# Nanobody mutations against an Hsp20/alpha crystallin family protein

The target was an Hsp20/alpha crystallin family protein from a Hydrogenedentes bacterium.

Target sequence: MTACAPQVATRYLIPRVNVVDEAERVVIEAELPGVAKADLSLEVKDGELTLVGKRANATREGHYIMRERAFADYRRVFALSNAIDPTRIEAEMKDGLLTVTLHKTDRVKPRKINVN

Starting nanobody, numbered sequentially rather than by an antibody scheme: EVQLVESGGGQVETGGSLRLSCQASGSDFNSYNNAWFRQRPGKEREFVATINSDGIIKTYGSSVKGRFTISRDNAKSTVYLQMNSLKPEDTAVYYCYAARGSRTSWGQGTQVTVSS

Co-folded model of the target and the binder:
Amino acid sequence: MTACAPQVATRYLIPRVNVVDEAERVVIEAELPGVAKADLSLEVKDGELTLVGKRANATREGHYIMRERAFADYRRVFALSNAIDPTRIEAEMKDGLLTVTLHKTDRVKPRKINVN
Amino acid sequence: EVQLVESGGGQVETGGSLRLSCQASGSDFNSYNNAWFRQRPGKEREFVATINSDGIIKTYGSSVKGRFTISRDNAKSTVYLQMNSLKPEDTAVYYCYAARGSRTSWGQGTQVTVSS
């Protein structure tokens, strides 16, 4: 066992992800154990989606004698196609799995029919 | 129905900063997603930024590239747009937008003028 108190550089954990490209949307599934929905930040700019998930720090009365899981936040960046509608992005967190749905733009009819 | 009133527009020099506010009244603001759009002289209305109802998802247009920040204060029923490093091409009428399913609302706009 190495030293019990690392000197620490700030590091991010990289979540494991799946990305599914569907006809009308892109779905990103990210594993974020220990992250509540309120501690998520999703930001889209410059054709990139940046995911940050802050992990809750559990307070324990004892002291660790073995600690394999680092206290670090999650961060990952995804390149996006220009086909994503920035006003139609949704996120759901359930059981440590984040599902982000990015709806594609409607390129078929750029002019809406205004009929009354 | 949500009613939106923008404020904080005005004239500012190139490189300056300005903070727009969008005060909401009426229906439950906390269930609405919000956005800022702008219309530059002689141009179509264009997307600037969005923020979802709980503030977790933010999206920015490419033209504002790291210079603008959207935020919301649900206790005050207010959405903000912090605009930094302003350029003459940011001169536009800025509109606040709110959406909840098929319910949508636009503010009347606030003029931002960036002088050289």
């Amino acid at each position: 066992m190495t030293a019990c108190a690392p000197q620490v550089a700030t590091r991010y954990l990289i979540p494991r992800v799946n990305v599914v490209d569907e006809a009308e949307r892109v779905v990103i599934e990210a594993e974020l154990p220990g992250v509540a929905k309120a501690d998520l930040s999703l930001e889209v700019k410059d054709g990139e989606l940046t995911l940050v998930g802050k992990r809750a720090n559990a307070t324990r009365e004892g002291h660790y004698i073995m600690r394999e899981r680092a206290f670090a936040d999650y961060r990952r960046v995804f390149a996006l196609s220009n086909a994503i509608d920035p006003t139609r992005i949704e996120a759901e967190m359930k059981d440590g799995l984040l599902t982000v749905t990015l709806h594609k733009t409607d390129r078929v009819k750029p002019r809406k029919i205004n009929v009354n | 129905e949500v009613q939106l009133v923008e404020s904080g527009g005005g004239q500012v020099e190139t490189g300056g900063s300005l903070r727009l506010s969008c005060q909401a009244s009426g229906s439950d603001f906390n269930s609405y997603n919000n956005a800022w759009f702008r219309q530059r002289p002689g141009k179509e209305r264009e997307f600037v930024a969005t923020i979802n109802s709980d503030g977790i998802i933010k999206t920015y247009g490419s033209s504002v590239k790291g210079r603008f920040t959207i935020s919301r204060d649900n206790a005050k029923s207010t959405v903000y747009l912090q605009m930094n490093s302003l350029k003459p091409e940011d001169t536009a009428v800025y509109y606040c937008y709110a959406a909840r399913g098929s319910r949508t609302s636009w503010g009347q706009g606030t003029q931002v003028t960036v002088s050289s």

All structures and binding effects described here were computed predictions, and none was measured.

## CDR2 and the target strand at Leu42 and Val44

In trial 1, the nanobody's lysine 58 to isoleucine variant showed poorer predicted binding than the starting design. Lys58 had formed backbone-to-backbone hydrogen bonds with the target's Leu42 and Val44, as neighboring strands do in a sheet. The mutant could not be placed reliably on the target. Isoleucine has the same backbone groups, so those bonds alone did not explain the loss.

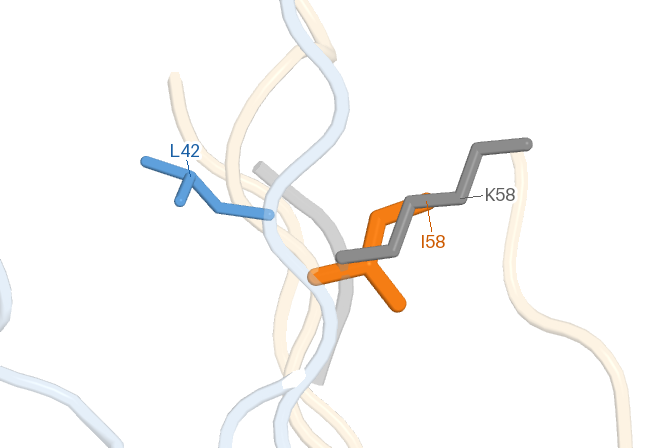
Lysine 58 to isoleucine near the target's Leu42, with the old side chain gray, the new one orange and target residues blue. Dashes in these pictures mark polar contacts in a single prediction; the text goes by what most predictions agree on, which may be fewer bonds.

Trial 2 changed threonine 59 to lysine, and honestly, the mutant looked like a large step backward in predicted binding. Thr59 had rested against the target's Val44 and Pro86, whereas the lysine variant had no dependable bound structure. A long, charged side chain was probably a poor match for that nonpolar spot.

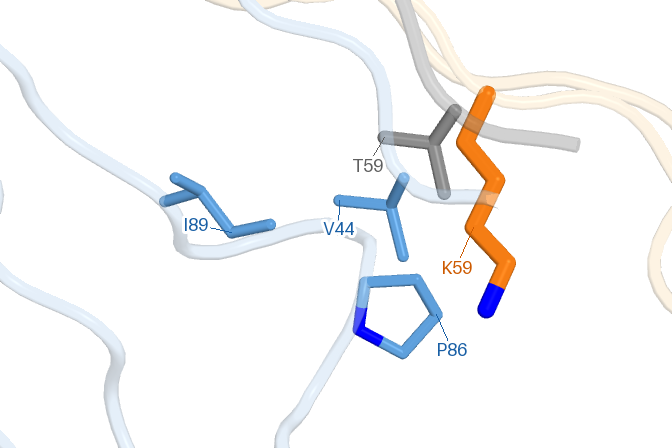
Threonine 59 to lysine, with the target's Val44, Pro86 and Ile89.

For trial 3, our model estimated that isoleucine 56 to aspartate, lysine 58 to valine and threonine 59 to isoleucine together diminished binding sharply. Ile56 had touched the target's Lys37 and Leu40 and shared a backbone hydrogen bond with its Leu42, so all three mutations fell along the paired strand. No credible complex emerged, and the blame could not be divided.

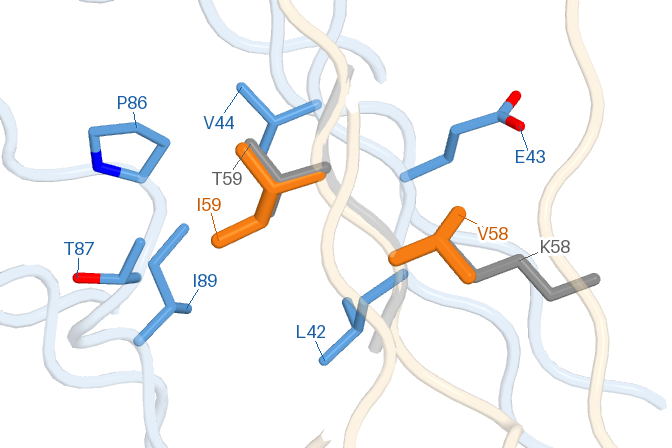
Threonine 59 to isoleucine and lysine 58 to valine, overlaid on the earlier pose, with the target's Leu42, Glu43, Val44 and Pro86.

With aspartate 54 to glutamate and lysine 58 to threonine, in trial 4, binding was predicted to be much poorer. Asp54 had only grazed the target's Lys37, while Lys58 had paired with the target strand. The variant's placement was uncertain, leaving it unclear whether the longer acid or the branched threonine mattered more. The starting design remained the best so far.

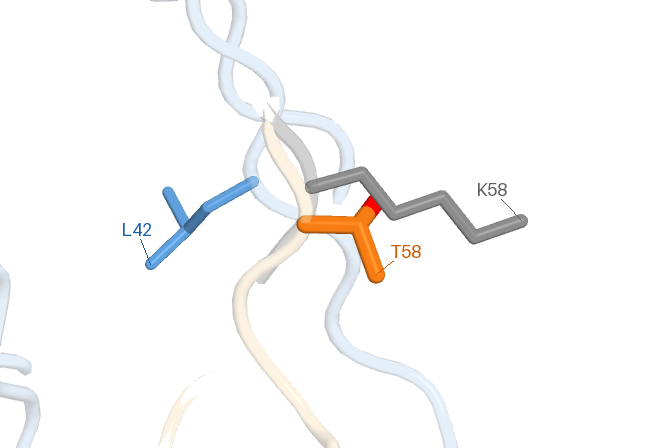
Lysine 58 to threonine beside the target's Leu42.

Carrying threonine 59 to valine, the modelled complex of trial 5 appeared far more stable than the starting one. Valine met the same target residues, Val44 and Pro86. It has nearly the shape of threonine, with a methyl in place of the hydroxyl, so the gain plausibly came from removing a polar group from a greasy site. Elsewhere, the binder's Asn33 gained a hydrogen bond to the backbone of the target's Thr87, while the binder's Thr50 lost its contact with that residue. Val59 was carried forward.

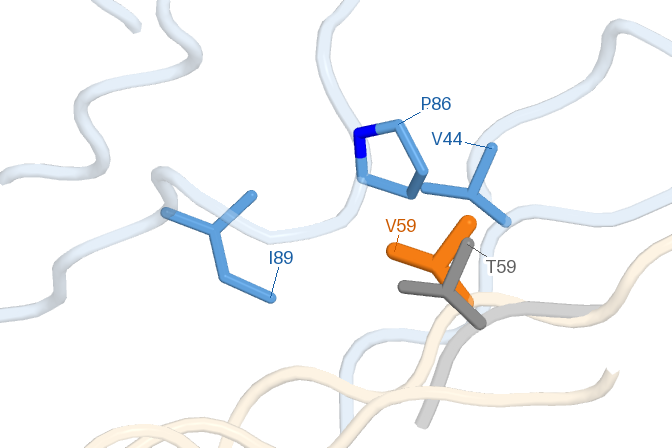
Threonine 59 to valine, with the target's Val44, Pro86 and Ile89.

## CDR2 and the target surface from Pro86 to Ala91

In terms of predicted binding, asparagine 52 to isoleucine, lysine 58 to tyrosine and valine 59 to phenylalanine made the trial 6 binder far inferior to the best design so far. Asn52 had leaned on the target's Ile89, Lys58 had paired with the strand, and Val59 had sat against the target's Val44 and Pro86. The variant found no convincing position. An aromatic ring may have crowded the valine's site, though no mutation was isolated.

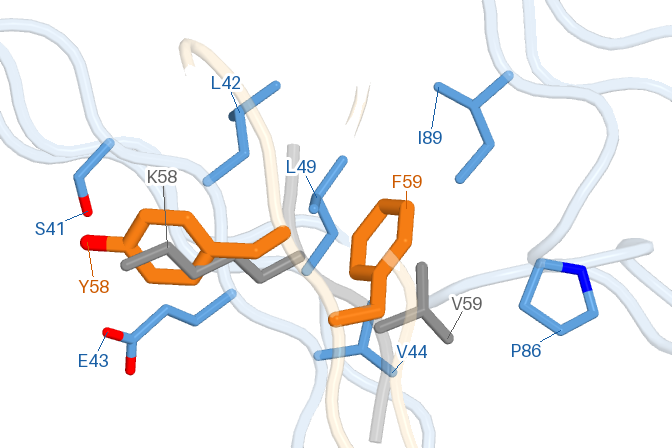
Valine 59 to phenylalanine and lysine 58 to tyrosine, with the target's Leu42, Val44, Pro86 and Ile89.

The trial 7 variant, with asparagine 52 to aspartate, isoleucine 57 to valine and alanine 99 to proline, showed better predicted binding. Residue 52 traded its contact with the target's Ile89 for a hydrogen bond to the backbone of Ala91, a role suited to a carboxylate. Val57 kept isoleucine's target partners, Leu42, Ile89, Glu90 and Ala91. In CDR3, Pro99 pressed against the target's Thr87, which alanine had scarcely reached, and the binder's Phe47 and Thr50 also closed on it, although Thr50 stopped leaning on the target's Pro86. All three mutations were kept, with the credit unassigned.

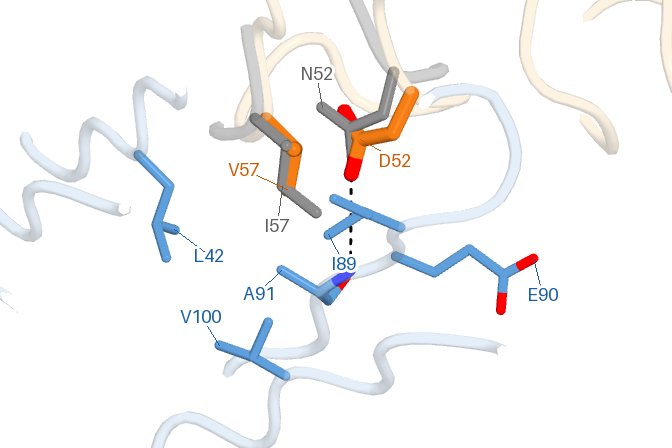
Isoleucine 57 to valine and asparagine 52 to aspartate, with the target's Leu42, Ile89, Glu90 and Ala91.

Trial 8 took valine 59 to leucine, and this mutant looked like a major step backward in the predictions. Leucine reached the target's Ile84 and Ile89 as well as Val44 and Pro86, and a few contacts formed elsewhere. However, the binder's Phe37, Phe47 and Thr50 all lost their hold on the target's Thr87. The larger side chain seemed to gain local contact at the cost of the neighboring fit.

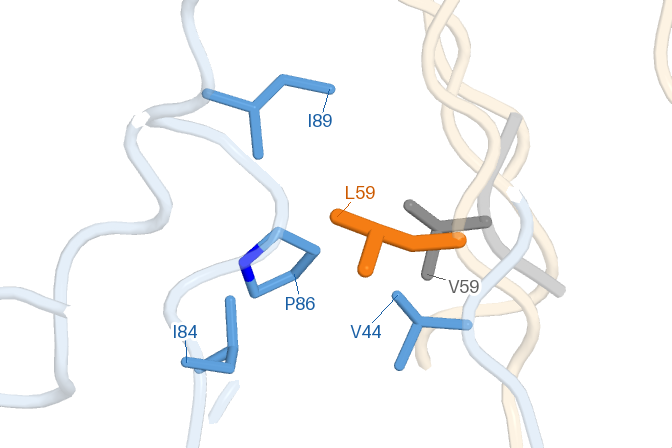
Valine 59 to leucine, with the target's Val44, Ile84, Pro86 and Ile89.

In trial 9, our model estimated that reverting valine 57 to isoleucine and valine 59 to threonine greatly diminished binding. Both residues kept their partners, but the nanobody shifted on the target. Its Asn33 and Asp52 lost their hydrogen bonds to the target backbone at Ile89 and Ala91, respectively, and its Phe47 left the target's Thr87. This agreed with trial 5 on position 59, without settling the role of position 57.

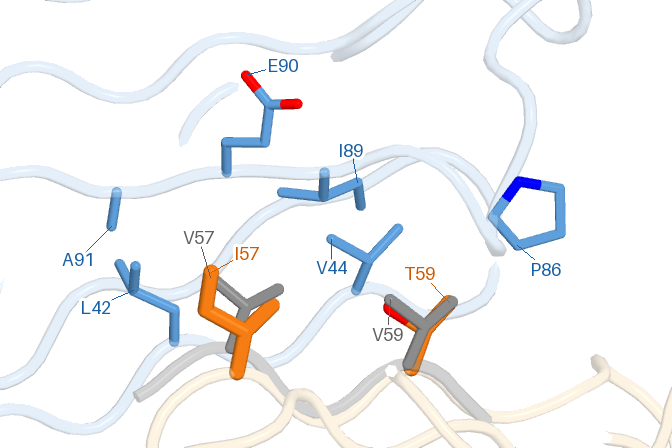
Valine 57 to isoleucine and valine 59 to threonine, with the target's Leu42, Val44, Pro86 and Ile89.

When trial 10 combined alanine 35 to serine, aspartate 52 to phenylalanine and isoleucine 56 to valine, binding was expected to be much poorer. Ala35 had touched the target's Thr87, and Ile56 its Lys37, Leu40 and Ala91. No trustworthy complex was obtained. Phenylalanine could not have supplied Asp52's hydrogen bond, which was one possible cause among the three changes.

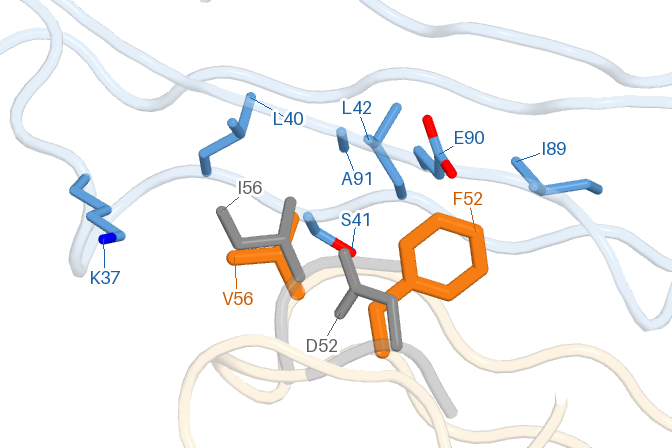
Isoleucine 56 to valine and aspartate 52 to phenylalanine, with the target's Lys37, Leu40, Ile89 and Ala91.

Carrying isoleucine 56 to threonine, valine 57 to isoleucine and valine 59 to threonine, the predicted complex of trial 11 appeared much less stable than that of the best design so far. The shorter Thr56 kept the target's Leu40 and the backbone bond to Leu42 but lost Lys37 and Ala91. Residues 57 and 59 held their partners, and the binder's Tyr60 gained the target's Lys45, yet the binder's Asn33, Thr50 and Asp52 each lost a hydrogen bond to the target backbone. The two reversions had already done badly in trial 9, so Thr56 could not be singled out.

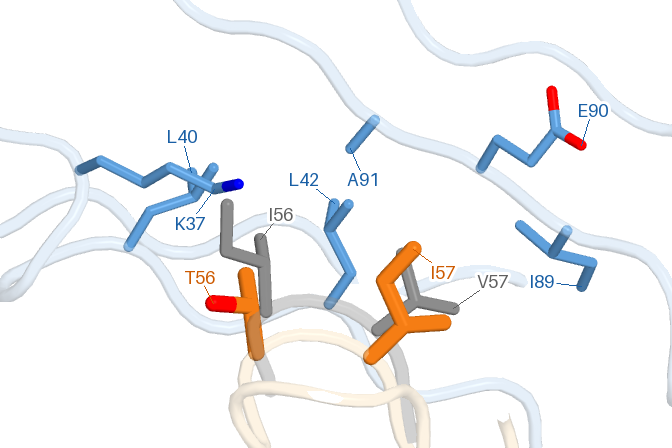
Valine 57 to isoleucine and isoleucine 56 to threonine, with the target's Lys37, Leu40, Leu42 and Ala91.

For binding the target, valine 57 to phenylalanine with tyrosine 97 to asparagine presumably made the trial 12 design far inferior, as modelled. Val57 had nestled among the target's Leu42, Ile89, Glu90 and Ala91, and Tyr97 had covered its Thr87. The variant could not be positioned with any certainty. Crowding at 57, loss of the ring at 97, or both could have been responsible.

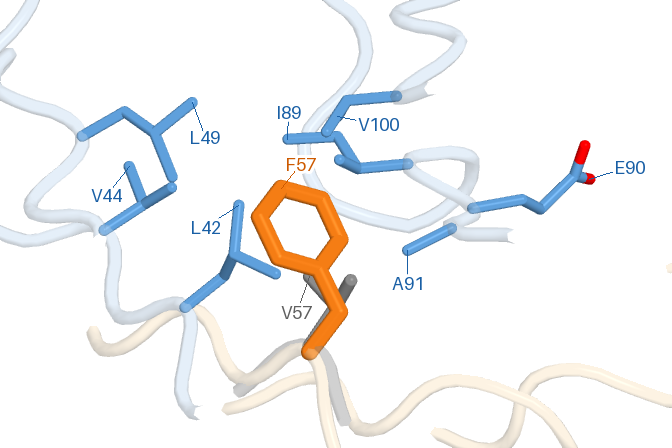
Valine 57 to phenylalanine, overlaid on the earlier pose, with the target's Leu42, Ile89, Glu90 and Ala91.

The aspartate 52 to threonine variant of trial 13 showed much poorer predicted binding. Threonine lay against the target's Ile89 and did not reproduce the hydrogen bond to Ala91. The binder's Asn33, Phe47 and Thr50 also lost interactions with the target's Thr87, despite new contacts with its Pro86 and Val100. This single mutation suggested that the aspartate helped seat the wider interface.

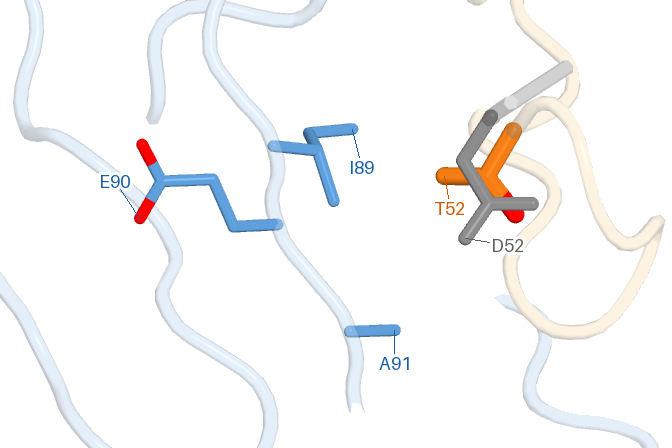
Aspartate 52 to threonine, with the target's Ile89, Glu90 and Ala91.

Trial 14 paired isoleucine 56 to leucine with lysine 58 to histidine, and honestly, the mutant looked like an improvement in predicted binding. Leu56 kept the target's Lys37 and Ala91 but gave up Leu40 and the backbone bond to Leu42. His58 preserved the strand pairing, and the binder's Asp52 gained contact with the target's Glu90. These contacts did not clearly explain the gain or show which mutation produced it. Both were carried forward.

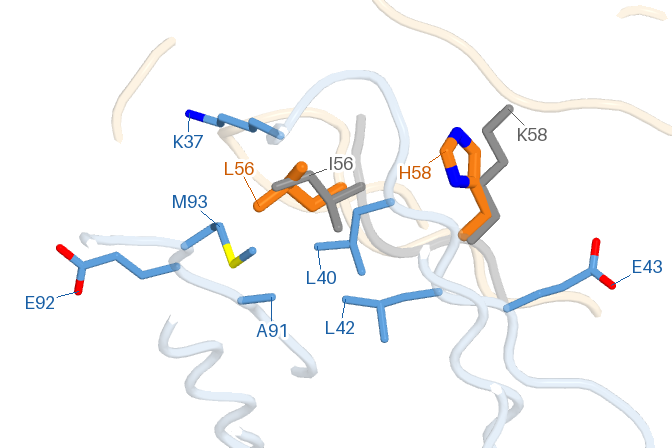
Isoleucine 56 to leucine and lysine 58 to histidine, with the target's Lys37, Leu40, Leu42 and Ala91.

## The three CDRs around the target's Thr87 loop

For trial 15, our model estimated that tyrosine 97 to aspartate diminished binding. The tyrosine had lain against the target's Thr87, whereas aspartate made no lasting contact, and the binder's Pro99 lost touch with the target's Arg88. A small, charged side chain apparently could not replace the broad surface of the ring.

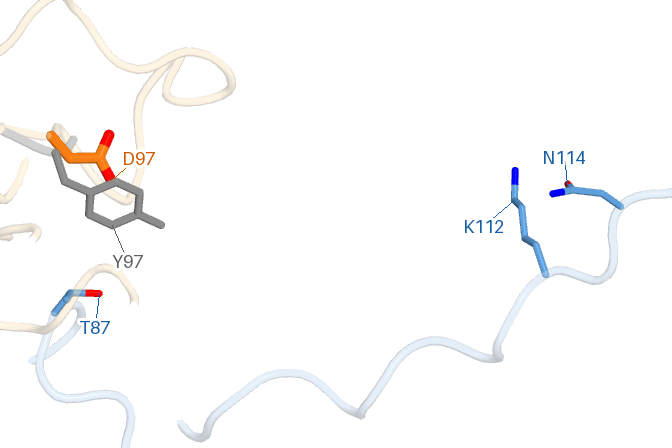
Tyrosine 97 to aspartate, with the target's Thr87, Lys112 and Asn114.

With asparagine 33 to isoleucine, threonine 50 to valine and threonine 104 to glutamine, in trial 16, the predictions made much poorer binding likely. Asn33 had hydrogen bonded to the target backbone at Thr87 and Ile89, and Thr50 at Pro86, while Thr104 had no persistent contact. The variant had no reliable bound arrangement. Losing the polar groups at 33 and 50 was a plausible cause, since nonpolar side chains cannot make those bonds.

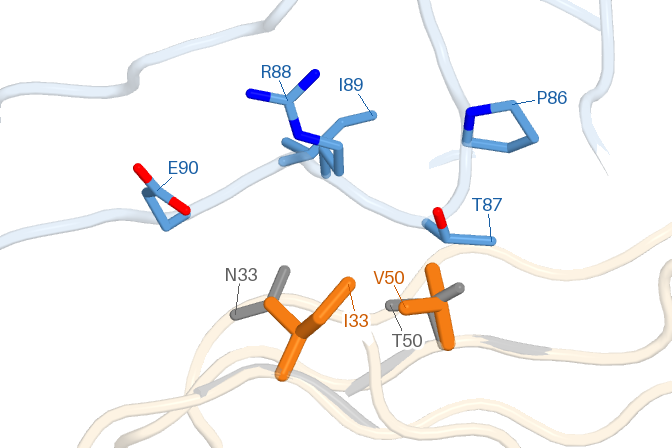
Asparagine 33 to isoleucine and threonine 50 to valine, overlaid on the earlier pose, with the target's Pro86, Thr87 and Ile89.

Carrying asparagine 33 to aspartate, histidine 58 to tryptophan and proline 99 to glutamine, the computed complex of trial 17 appeared far less stable than that of the best design so far. Its geometry was too uncertain to read contacts from. Aspartate lacked the hydrogen bond donor of Asn33, tryptophan added bulk at the strand pairing, and glutamine replaced a rigid ring that had met the target's Thr87 and Arg88. Any of these might have contributed.

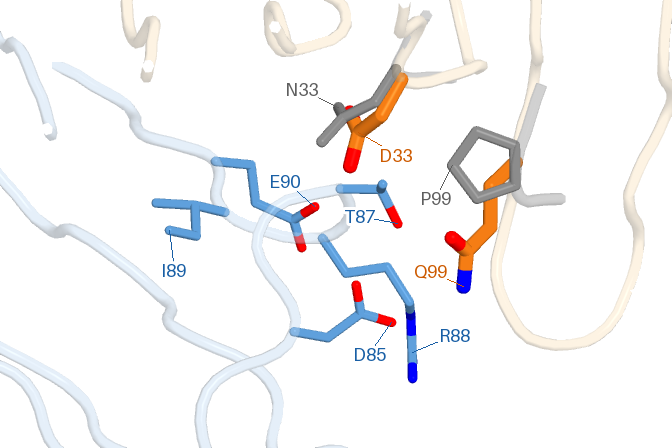
Asparagine 33 to aspartate and proline 99 to glutamine, overlaid on the earlier pose, with the target's Thr87, Arg88 and Ile89.

In terms of predicted binding, alanine 35 to tyrosine and proline 99 to glutamine left the trial 18 binder far inferior to the best design so far. Both original residues had bordered the target's Thr87, and the mutant settled into no believable complex. Tyrosine may not have fitted where a methyl group had sufficed, but Gln99 was never tried alone and might equally have been the cause.

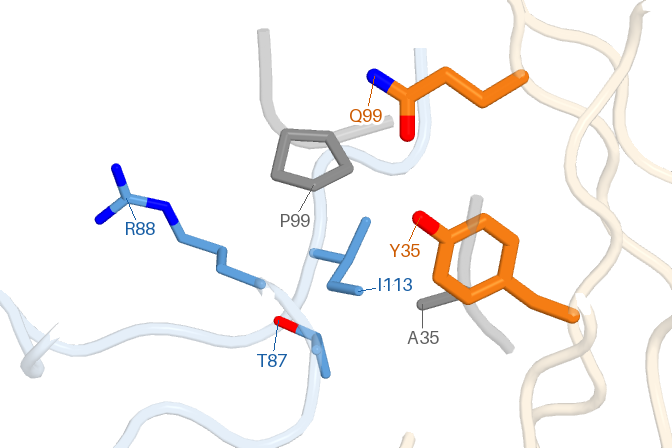
Alanine 35 to tyrosine and proline 99 to glutamine, with the target's Thr87, Arg88 and Ile113.

In trial 19, the aspartate 52 to tyrosine variant showed much poorer predicted binding. Asp52 had touched the target's Glu90 and hydrogen bonded to the backbone of Ala91, and with tyrosine the binding position was unresolved. Together with the threonine result, this suggested that a hydroxyl, on either a small or a large side chain, could not stand in for the short carboxylate.

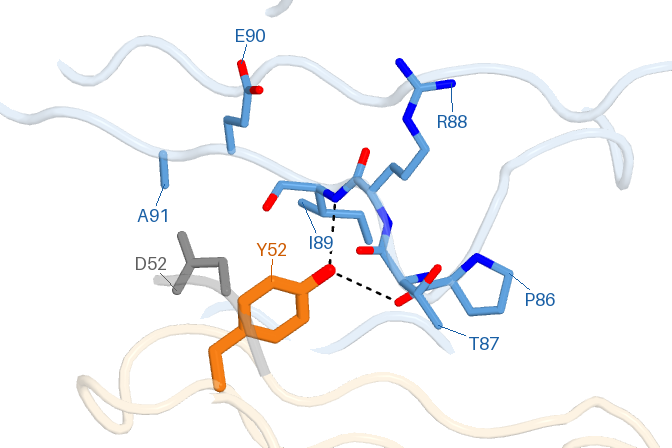
Aspartate 52 to tyrosine, with the target's Thr87, Ile89, Glu90 and Ala91.

## What this target wants from a binder

The best design overall came from trial 14 and was predicted to bind far better than the start, with a confidently modelled interface. It carried Asp52, Leu56, Val57, His58, Val59 and Pro99.

Final sequence: EVQLVESGGGQVETGGSLRLSCQASGSDFNSYNNAWFRQRPGKEREFVATIDSDGLVHVYGSSVKGRFTISRDNAKSTVYLQMNSLKPEDTAVYYCYAPRGSRTSWGQGTQVTVSS

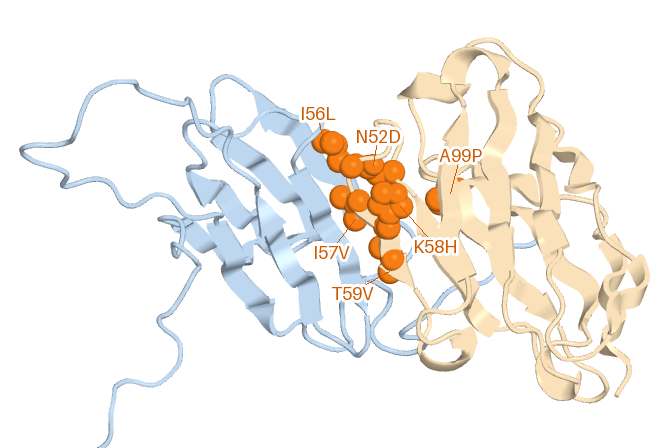
The whole final complex, with the target pale blue, the binder pale orange and side chains that differ from the start as orange spheres.

The predictions favored a binder that paired its backbone with the target's Leu42 and Val44, here through His58 and Tyr60. Beside that pairing, they favored compact nonpolar side chains. The clearest case was Val59, against the target's Val44, Pro86 and Ile89, which outperformed both the polar threonine and the larger leucine. Val57 occupied the neighboring site between the target's Leu42 and Ala91, while Leu56 and a salt bridge from Asp54 engaged the target's Lys37. Val57, Leu56, His58 and Pro99 were supported only as parts of combinations.

The favored designs also enclosed the target's Thr87 with the binder's Ala35, Phe37, Phe47, Thr50, Tyr97 and Pro99. Short polar side chains bonded to the target backbone nearby: Asn33 to Thr87 and Ile89, Thr50 to Pro86, and Asp52 to Ala91.

Single mutations argued against lysine or leucine at binder position 59, isoleucine at 58, threonine or tyrosine at 52, and aspartate at 97. Combined mutations warned, less directly, against aromatic bulk at 35, 57, 58 and 59 and against nonpolar residues at 33 and 50. Overall, the predictions favored a close fit that preserved the backbone hydrogen bonds and the enclosure of Thr87 over larger side chains that reached more of the target.